Target, a peptide-methionine (R)-S-oxide reductase from Spirochaetota: MLSENEWKERLTPFQYYILREKGTERAFTGKYDKFYEEGIYYSAATGQPLFNSKAKFNSGTGWPSFYEPISSNAVILKEDNSLFMRRVEVLDSSSGSHLGHVFDDGPPPTGLRYCINSASLIFVPEGEEPPPIVKEYLRKYRK

Starting design, an 89-residue minibinder: MSEEEKKEFEKKKKMLEEHIKLLENGAFGARGSYKELEKLMIAGLEVAKKDPELKKKVKKALKEAMELYPDKKTRMRKVLDNVYDKLNQ

Predicted complex (target, then binder):
């Protein structure tokens, strides 16, 4: 897999902060927070498909929120005991990059709230050609 | 105060200081469930009530966070309002 120096060359400084250093973007500043177009959200790190717009909901928190990933294998869930509480970190399964956290205070059907940083995602509208990073991922792992 | 009580007080102080940072950075709602964030903030208030400078800092951070959530019916705003009310009790 890529080294951290290779990640720094590939990612913007802010994307690196989020995806590799487990940062959190400020509430209401991400481009996908109040954003409800139809399409698919991909990892900004690898181009991996992560969330379908059909699972996106308005949590009112200031971060894009989804009640489930696009498939059960899209994410890895990792225990996170920082900040004096037990939380569950959400990683993309292709690179282990930080996306956000998942909580059990979400809506039906799952009751889950995947609270995700916009900077960890690339959105591709339904019917539009994906960018090269997404096309390369799909070409490599579609089998 | 016993050593055990001093240890618990310092733990709560550290916990509160970390959550004040989350409030100040606009990251509070992304880092915990609504119930857990509320529970931890309220637990930290006993420390804040004994430390006037820390109480002032918490109060300021809460007021600034409330500005991000102007609709009083949202779950996040209700958490912030409850913590703020208990700080002033």

The target site was built mostly from loops and strands. It offered a hydrophobic stretch at Leu83, Phe84 and Met85, aromatic rings at Phe28, Trp63 and Phe103, and polar groups at Thr24, Arg26, Arg87, Asp105 and Arg113. All structures and outcomes here were predicted by computation and have not been verified by measurement.

## Round 1: K14H, A30V, L40F

Introducing K14H, A30V and L40F brought a steep decline in predicted binding. The original side chains had rested against target Phe84, Trp63 and Met85, respectively. The variant could not be placed reliably on the target, so its contacts offered no explanation.

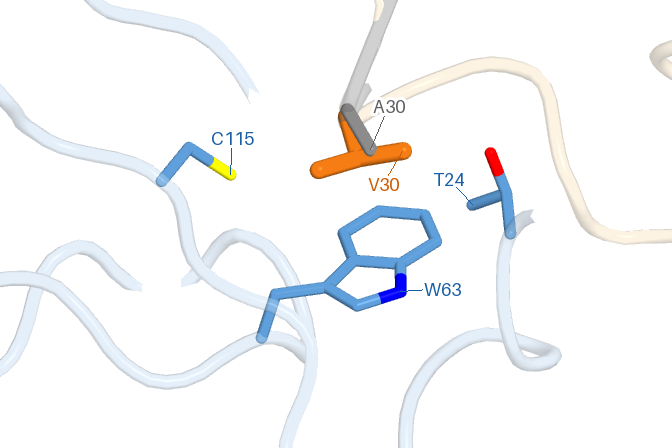
A30V near target Thr24, Trp63 and Cys115, with the old side chain gray, the new one orange and target residues blue. The close-ups each come from a single predicted structure, whose polar contacts are dashed; a bond that most other predictions lack is treated as absent in the text.

## Round 2: K11L, Y34L, L40F

After K11L, Y34L and L40F, the modelled interface was plausibly more stable, and all three were carried forward. Binder Leu11 and Phe40 kept the contacts with target Phe84 and Met85, both suitable partners for hydrophobic side chains. Binder Leu34 gave up the tyrosine's contacts with target Ser59, Thr61 and Arg113 but retained a backbone hydrogen bond to Asp105. No single substitution could be credited.

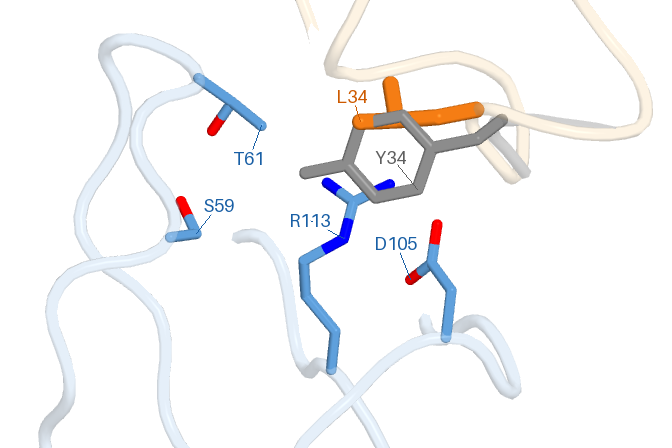
Y34L near target Ser59, Thr61, Asp105 and Arg113.

## Round 3: M15L

Compared with the best design so far, M15L produced much looser predicted binding. In helix 1, the leucine touched target Leu83 as well as Phe84, while binder Lys14 lost Phe84. A branched side chain may have fitted this surface less well than flexible methionine.

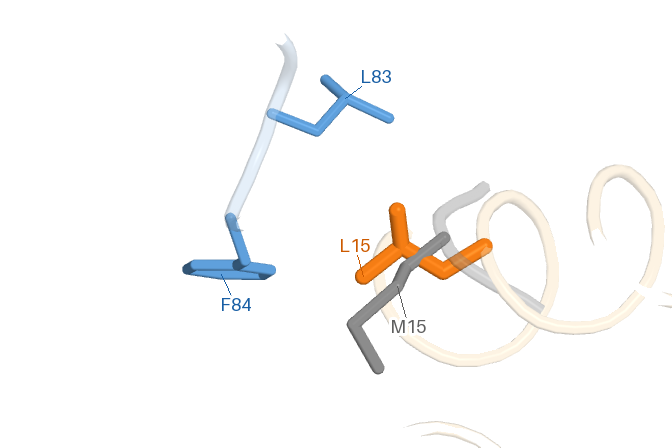
M15L beside target Leu83 and Phe84.

## Round 4: M15D, H19F

For predicted binding, M15D with H19F was strongly detrimental. Both new side chains met target Phe84, but binder Leu11 and Lys14 lost it. Placing a carboxylate against a hydrophobic ring may have been costly, although its effect was not isolated.

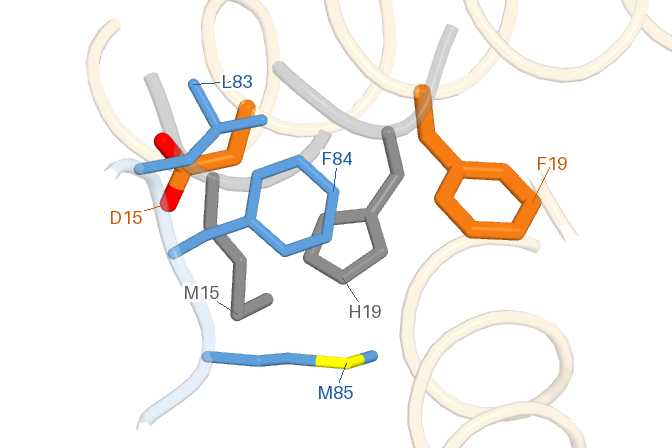
M15D and H19F beside target Leu83, Phe84 and Met85.

## Round 5: H19Y, S33Y

After H19Y and S33Y, the binder showed a large loss in computed affinity. Binder Tyr19 gained a hydrogen bond to the target Leu83 backbone, and Tyr33 lay against target Phe103 and Asp104. However, binder Gly29, Gly32 and Leu34 lost their backbone bonds to target Arg113 and Asp105, perhaps because the bulky ring displaced the loop.

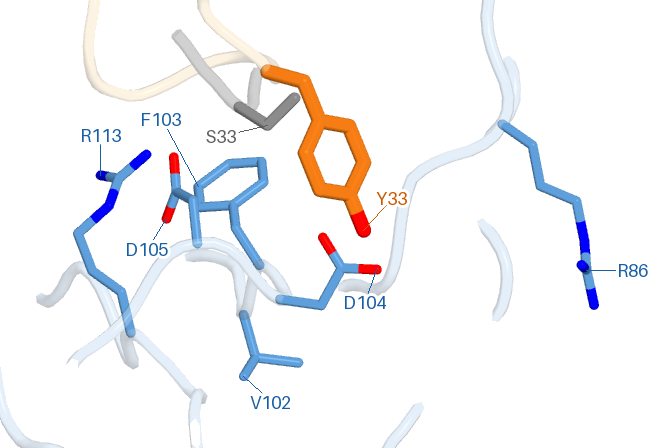
S33Y near target Phe103, Asp104, Asp105 and Arg113.

## Round 6: A27Q

Predicted binding was enhanced by A27Q, which joined the best design so far. In helix 2, alanine had simply touched target Thr24. Glutamine kept that contact and added a hydrogen bond to the Thr24 backbone. Its longer, polar reach probably outweighed the loss of binder Glu24's backbone bond to target Arg26.

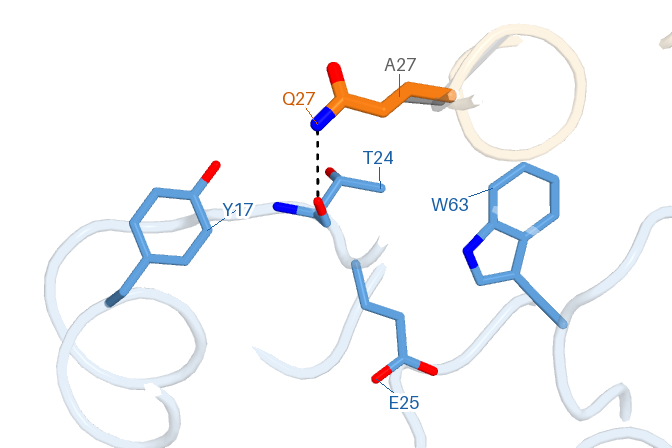
A27Q near target Tyr17, Thr24, Glu25 and Trp63.

## Round 7: F40R, L68M

Introducing F40R and L68M gave a sharp decline in expected binding. Binder Arg40 stayed against target Met85 and hydrogen-bonded to the Phe84 backbone, but Met68 only grazed target Phe28, where leucine had rested. Binder Glu18 and Leu22 also left target Leu83. The new bond apparently could not repay the lost packing.

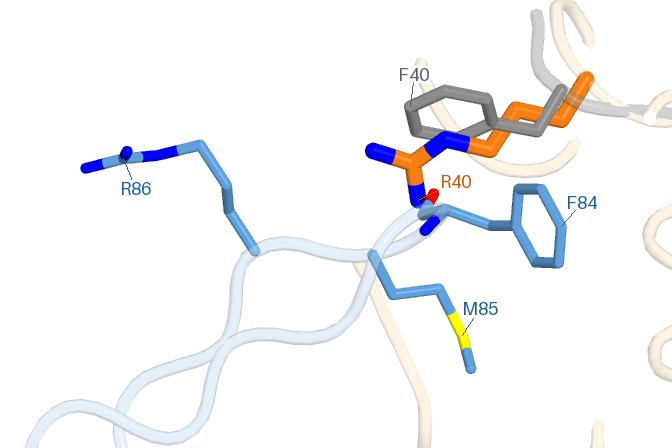
F40R beside target Phe84, Met85 and Arg86.

## Round 8: M15R, R31Y

With M15R and R31Y, the modelled interface was plausibly about as stable as before, and neither was kept. Binder Arg15 still contacted target Phe84, perhaps because it is long and unbranched like methionine. Tyr31 removed a positive charge from beside target Arg87 but lost target His101, so opposing effects may have cancelled.

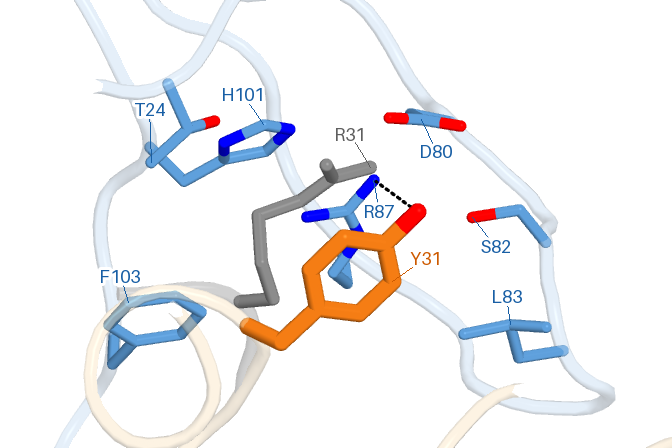
R31Y near target Leu83, Arg87 and His101.

## Round 9: K14R, G26N, L34A

Against the best design so far, K14R, G26N and L34A produced far looser predicted binding. Binder Arg14 added a contact with target Leu83, and Asn26 one with target Arg26, while Ala34 lost the backbone bond to target Asp105. Either that loss or the removal of a loop glycine could have mattered.

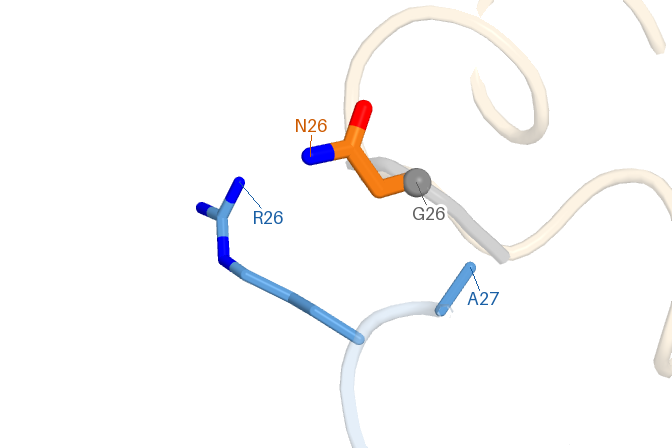
G26N beside target Arg26 and Ala27.

## Round 10: E24Q, G32K

E24Q with G32K was highly detrimental to computed binding. Binder Glu24 had only brushed target Arg26, whereas the Gly32 backbone had bonded to target Arg113. Lysine may have disrupted that loop, but no dependable bound arrangement emerged to confirm it.

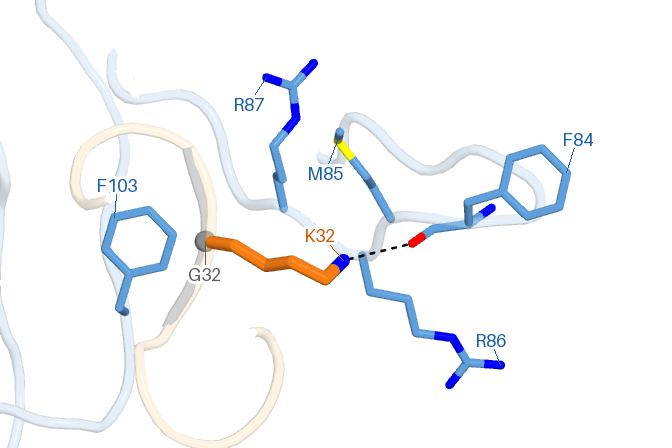
G32K near target Met85, Arg87 and Phe103.

## Round 11: K14R, Y69F

After K14R and Y69F, predicted affinity fell far below that of the best design so far. Binder Arg14 lost hold of target Phe84. Phe69 still lay against target Phe28 and Thr61 but lacked the hydroxyl that had bonded to the Thr61 backbone. Either loss could have contributed.

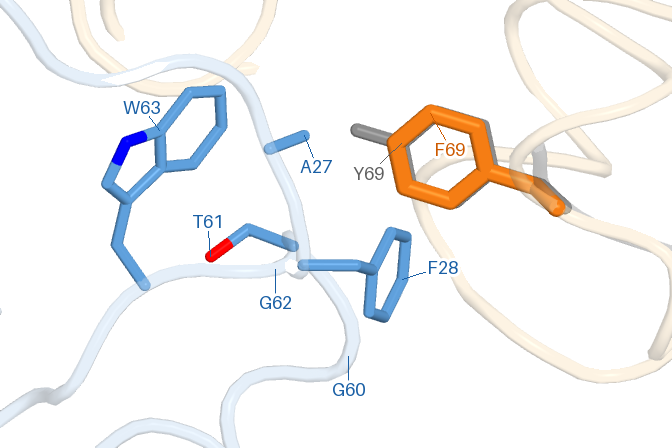
Y69F near target Phe28, Thr61 and Trp63.

## Round 12: A30V

Here A30V was examined alone, and it greatly diminished predicted binding. Valine kept target Trp63 and reached Thr24 and Arg87, but its binder neighbours Gly29 and Arg31 lost their backbone bonds to target Arg113 and Arg87. The extra bulk probably shifted helix 2, which may also have happened in round 1.

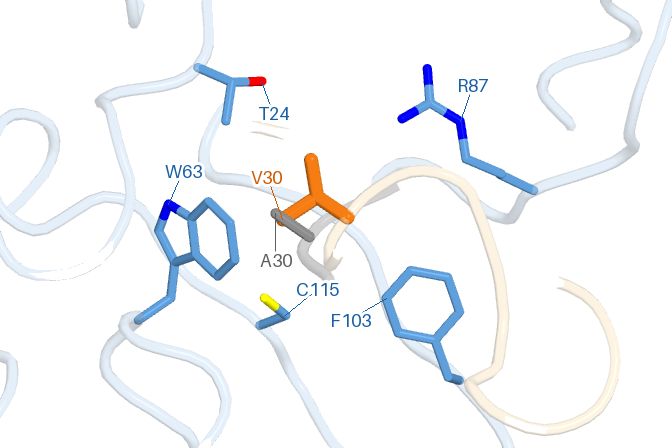
A30V near target Thr24, Trp63 and Arg87.

## Round 13: G26L

Introducing G26L led to a large decline in modelled binding. Leucine preserved the backbone bond to target Ala27 and added contact with target Arg26, so the contacts did not explain the result. As with asparagine in round 9, a side chain may have strained a loop shape that suited glycine.

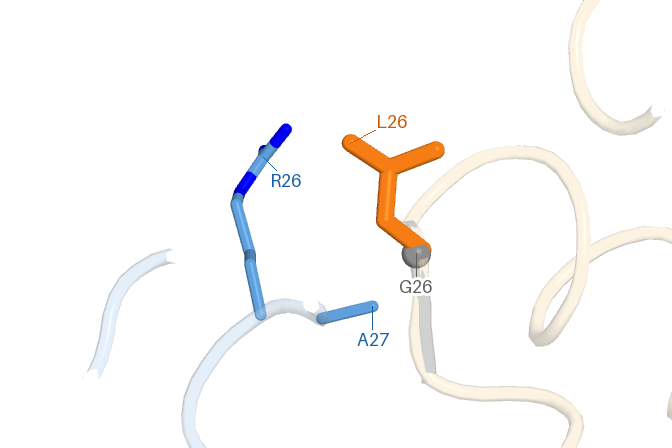
G26L beside target Arg26 and Ala27.

## Round 14: K14G, G29N

After K14G and G29N, the predicted interface was plausibly far less stable. Binder Lys14 had touched target Phe84, and the Gly29 backbone had bonded to target Arg113. Glycine can weaken a helix and asparagine can crowd a close approach, but the variant's placement was too uncertain to show either.

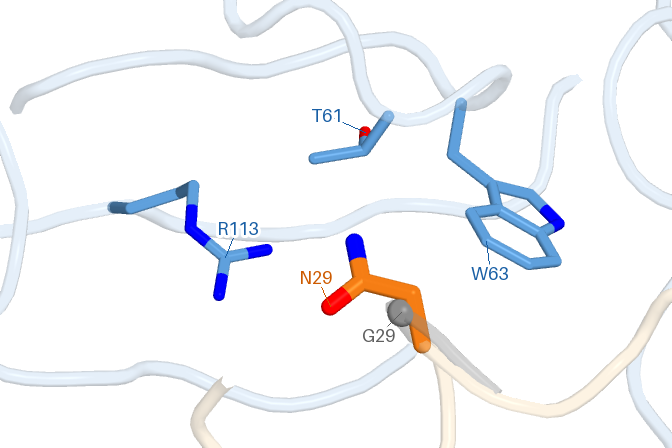
G29N near target Thr61, Trp63 and Arg113.

## Round 15: K14I

K14I produced predicted binding roughly equivalent to the best design so far and was not kept. Isoleucine met target Phe84 as lysine had, suggesting that this contact needed no charge. Binder His19 gained target Met85, while binder Glu18 and Leu22 lost target Leu83.

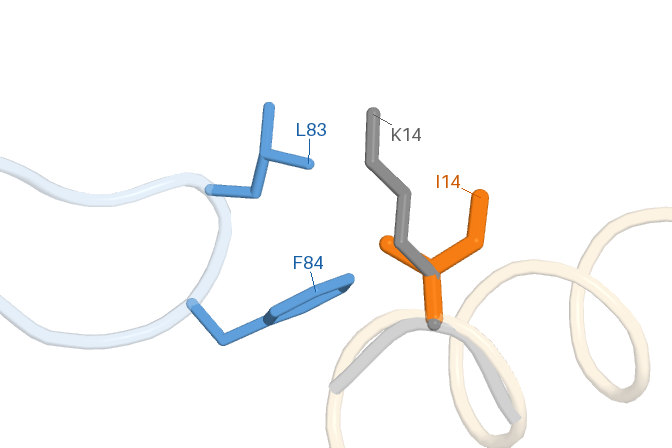
K14I beside target Leu83 and Phe84.

## Round 16: L11Y, E36M

For expected binding, L11Y with E36M was detrimental. Binder Tyr11 kept the contact with target Phe84, and Met36 remained at the fringe of target Met85. Apart from binder Glu18 leaving target Leu83, the contacts offered little explanation.

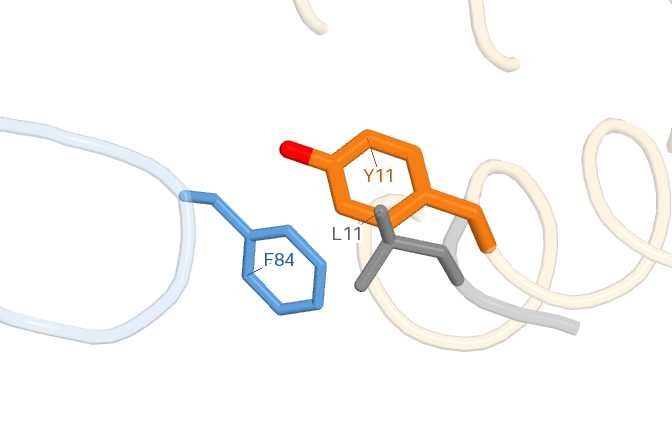
L11Y beside target Phe84.

## Round 17: F40A

After F40A, the binder showed near parity in computed affinity with the best design so far, and Phe40 stayed. Alanine in helix 3 no longer reached target Met85, and some contacts with target Leu83, Phe84 and Arg87 lapsed elsewhere. The phenylalanine ring therefore seemed to contribute little.

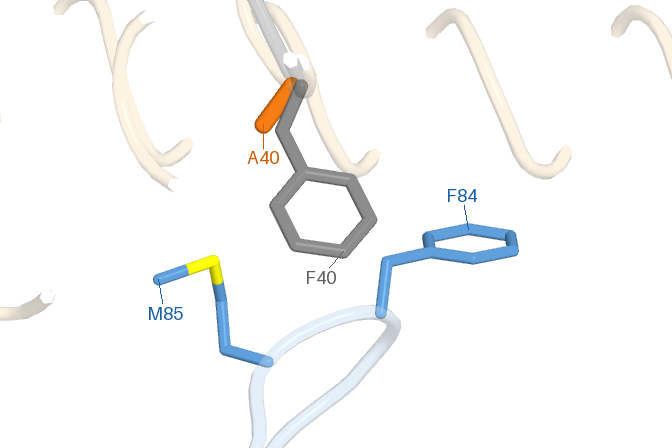
F40A beside target Phe84 and Met85.

## Round 18: Q27R, R31H

Together, Q27R and R31H enhanced predicted binding, and both were kept. Binder Arg27 preserved the hydrogen bond to the target Thr24 backbone, despite lying near the like charge of target Arg26. Binder His31 made only glancing contacts, but it replaced an arginine that had sat close to target Arg87. Relief of that repulsion may have helped, though neither substitution was tested alone.

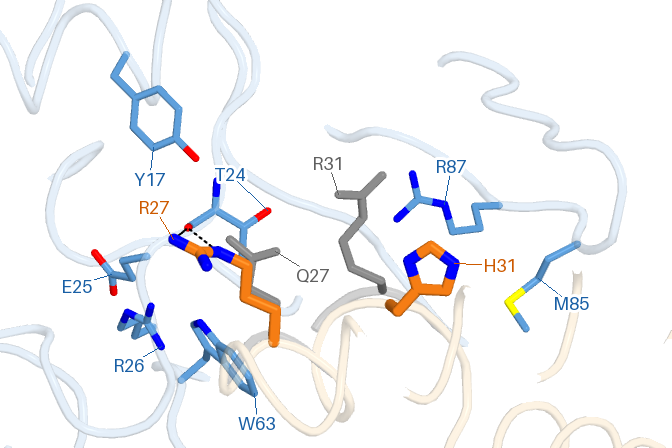
Q27R and R31H near target Thr24, Arg26, Met85 and Arg87.

## The final design and what the predictions favored

The round 18 design was the best overall. It carried K11L, A27R, R31H, Y34L and L40F, and was predicted to bind far better than the start, with a confidently modelled interface.

Final design: MSEEEKKEFELKKKMLEEHIKLLENGRFGAHGSLKELEKFMIAGLEVAKKDPELKKKVKKALKEAMELYPDKKTRMRKVLDNVYDKLNQ

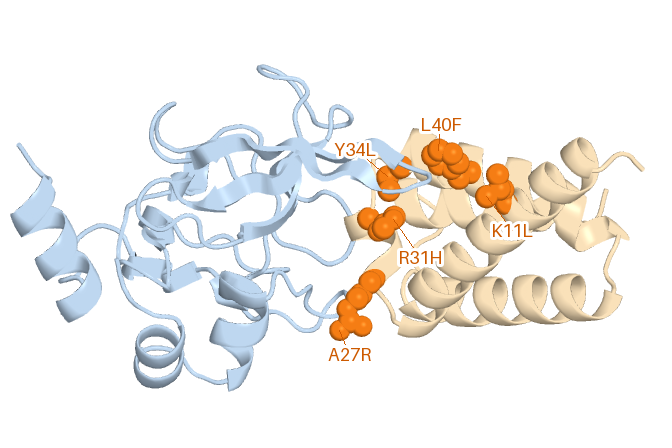
The whole final complex, with the target pale blue, the binder pale orange and side chains that differ from the start as orange spheres.

The predictions favored a binder whose backbone, from positions 25 to 34, lay close enough to hydrogen-bond with target Arg26, Ala27, Arg113 and Asp105. Small binder residues suited this stretch: Gly26 and Ala30 on direct evidence, and Gly29, Gly32 and Ser33 on evidence from combined substitutions. Position 27 favored a long hydrogen-bond donor that could reach the target Thr24 backbone.

Around that core, the models preferred a long, unbranched side chain at binder position 15 against target Phe84. Less certainly, they favored binder Leu68 against target Phe28 and the binder Tyr69 hydroxyl bonded to target Thr61. Binder Arg75, never varied, formed a salt bridge with target Asp105 in the final complex, while positions 14 and 40 tolerated isoleucine and alanine, respectively. Above all, the predictions argued against adding bulk at the small central positions, even where it created new contacts.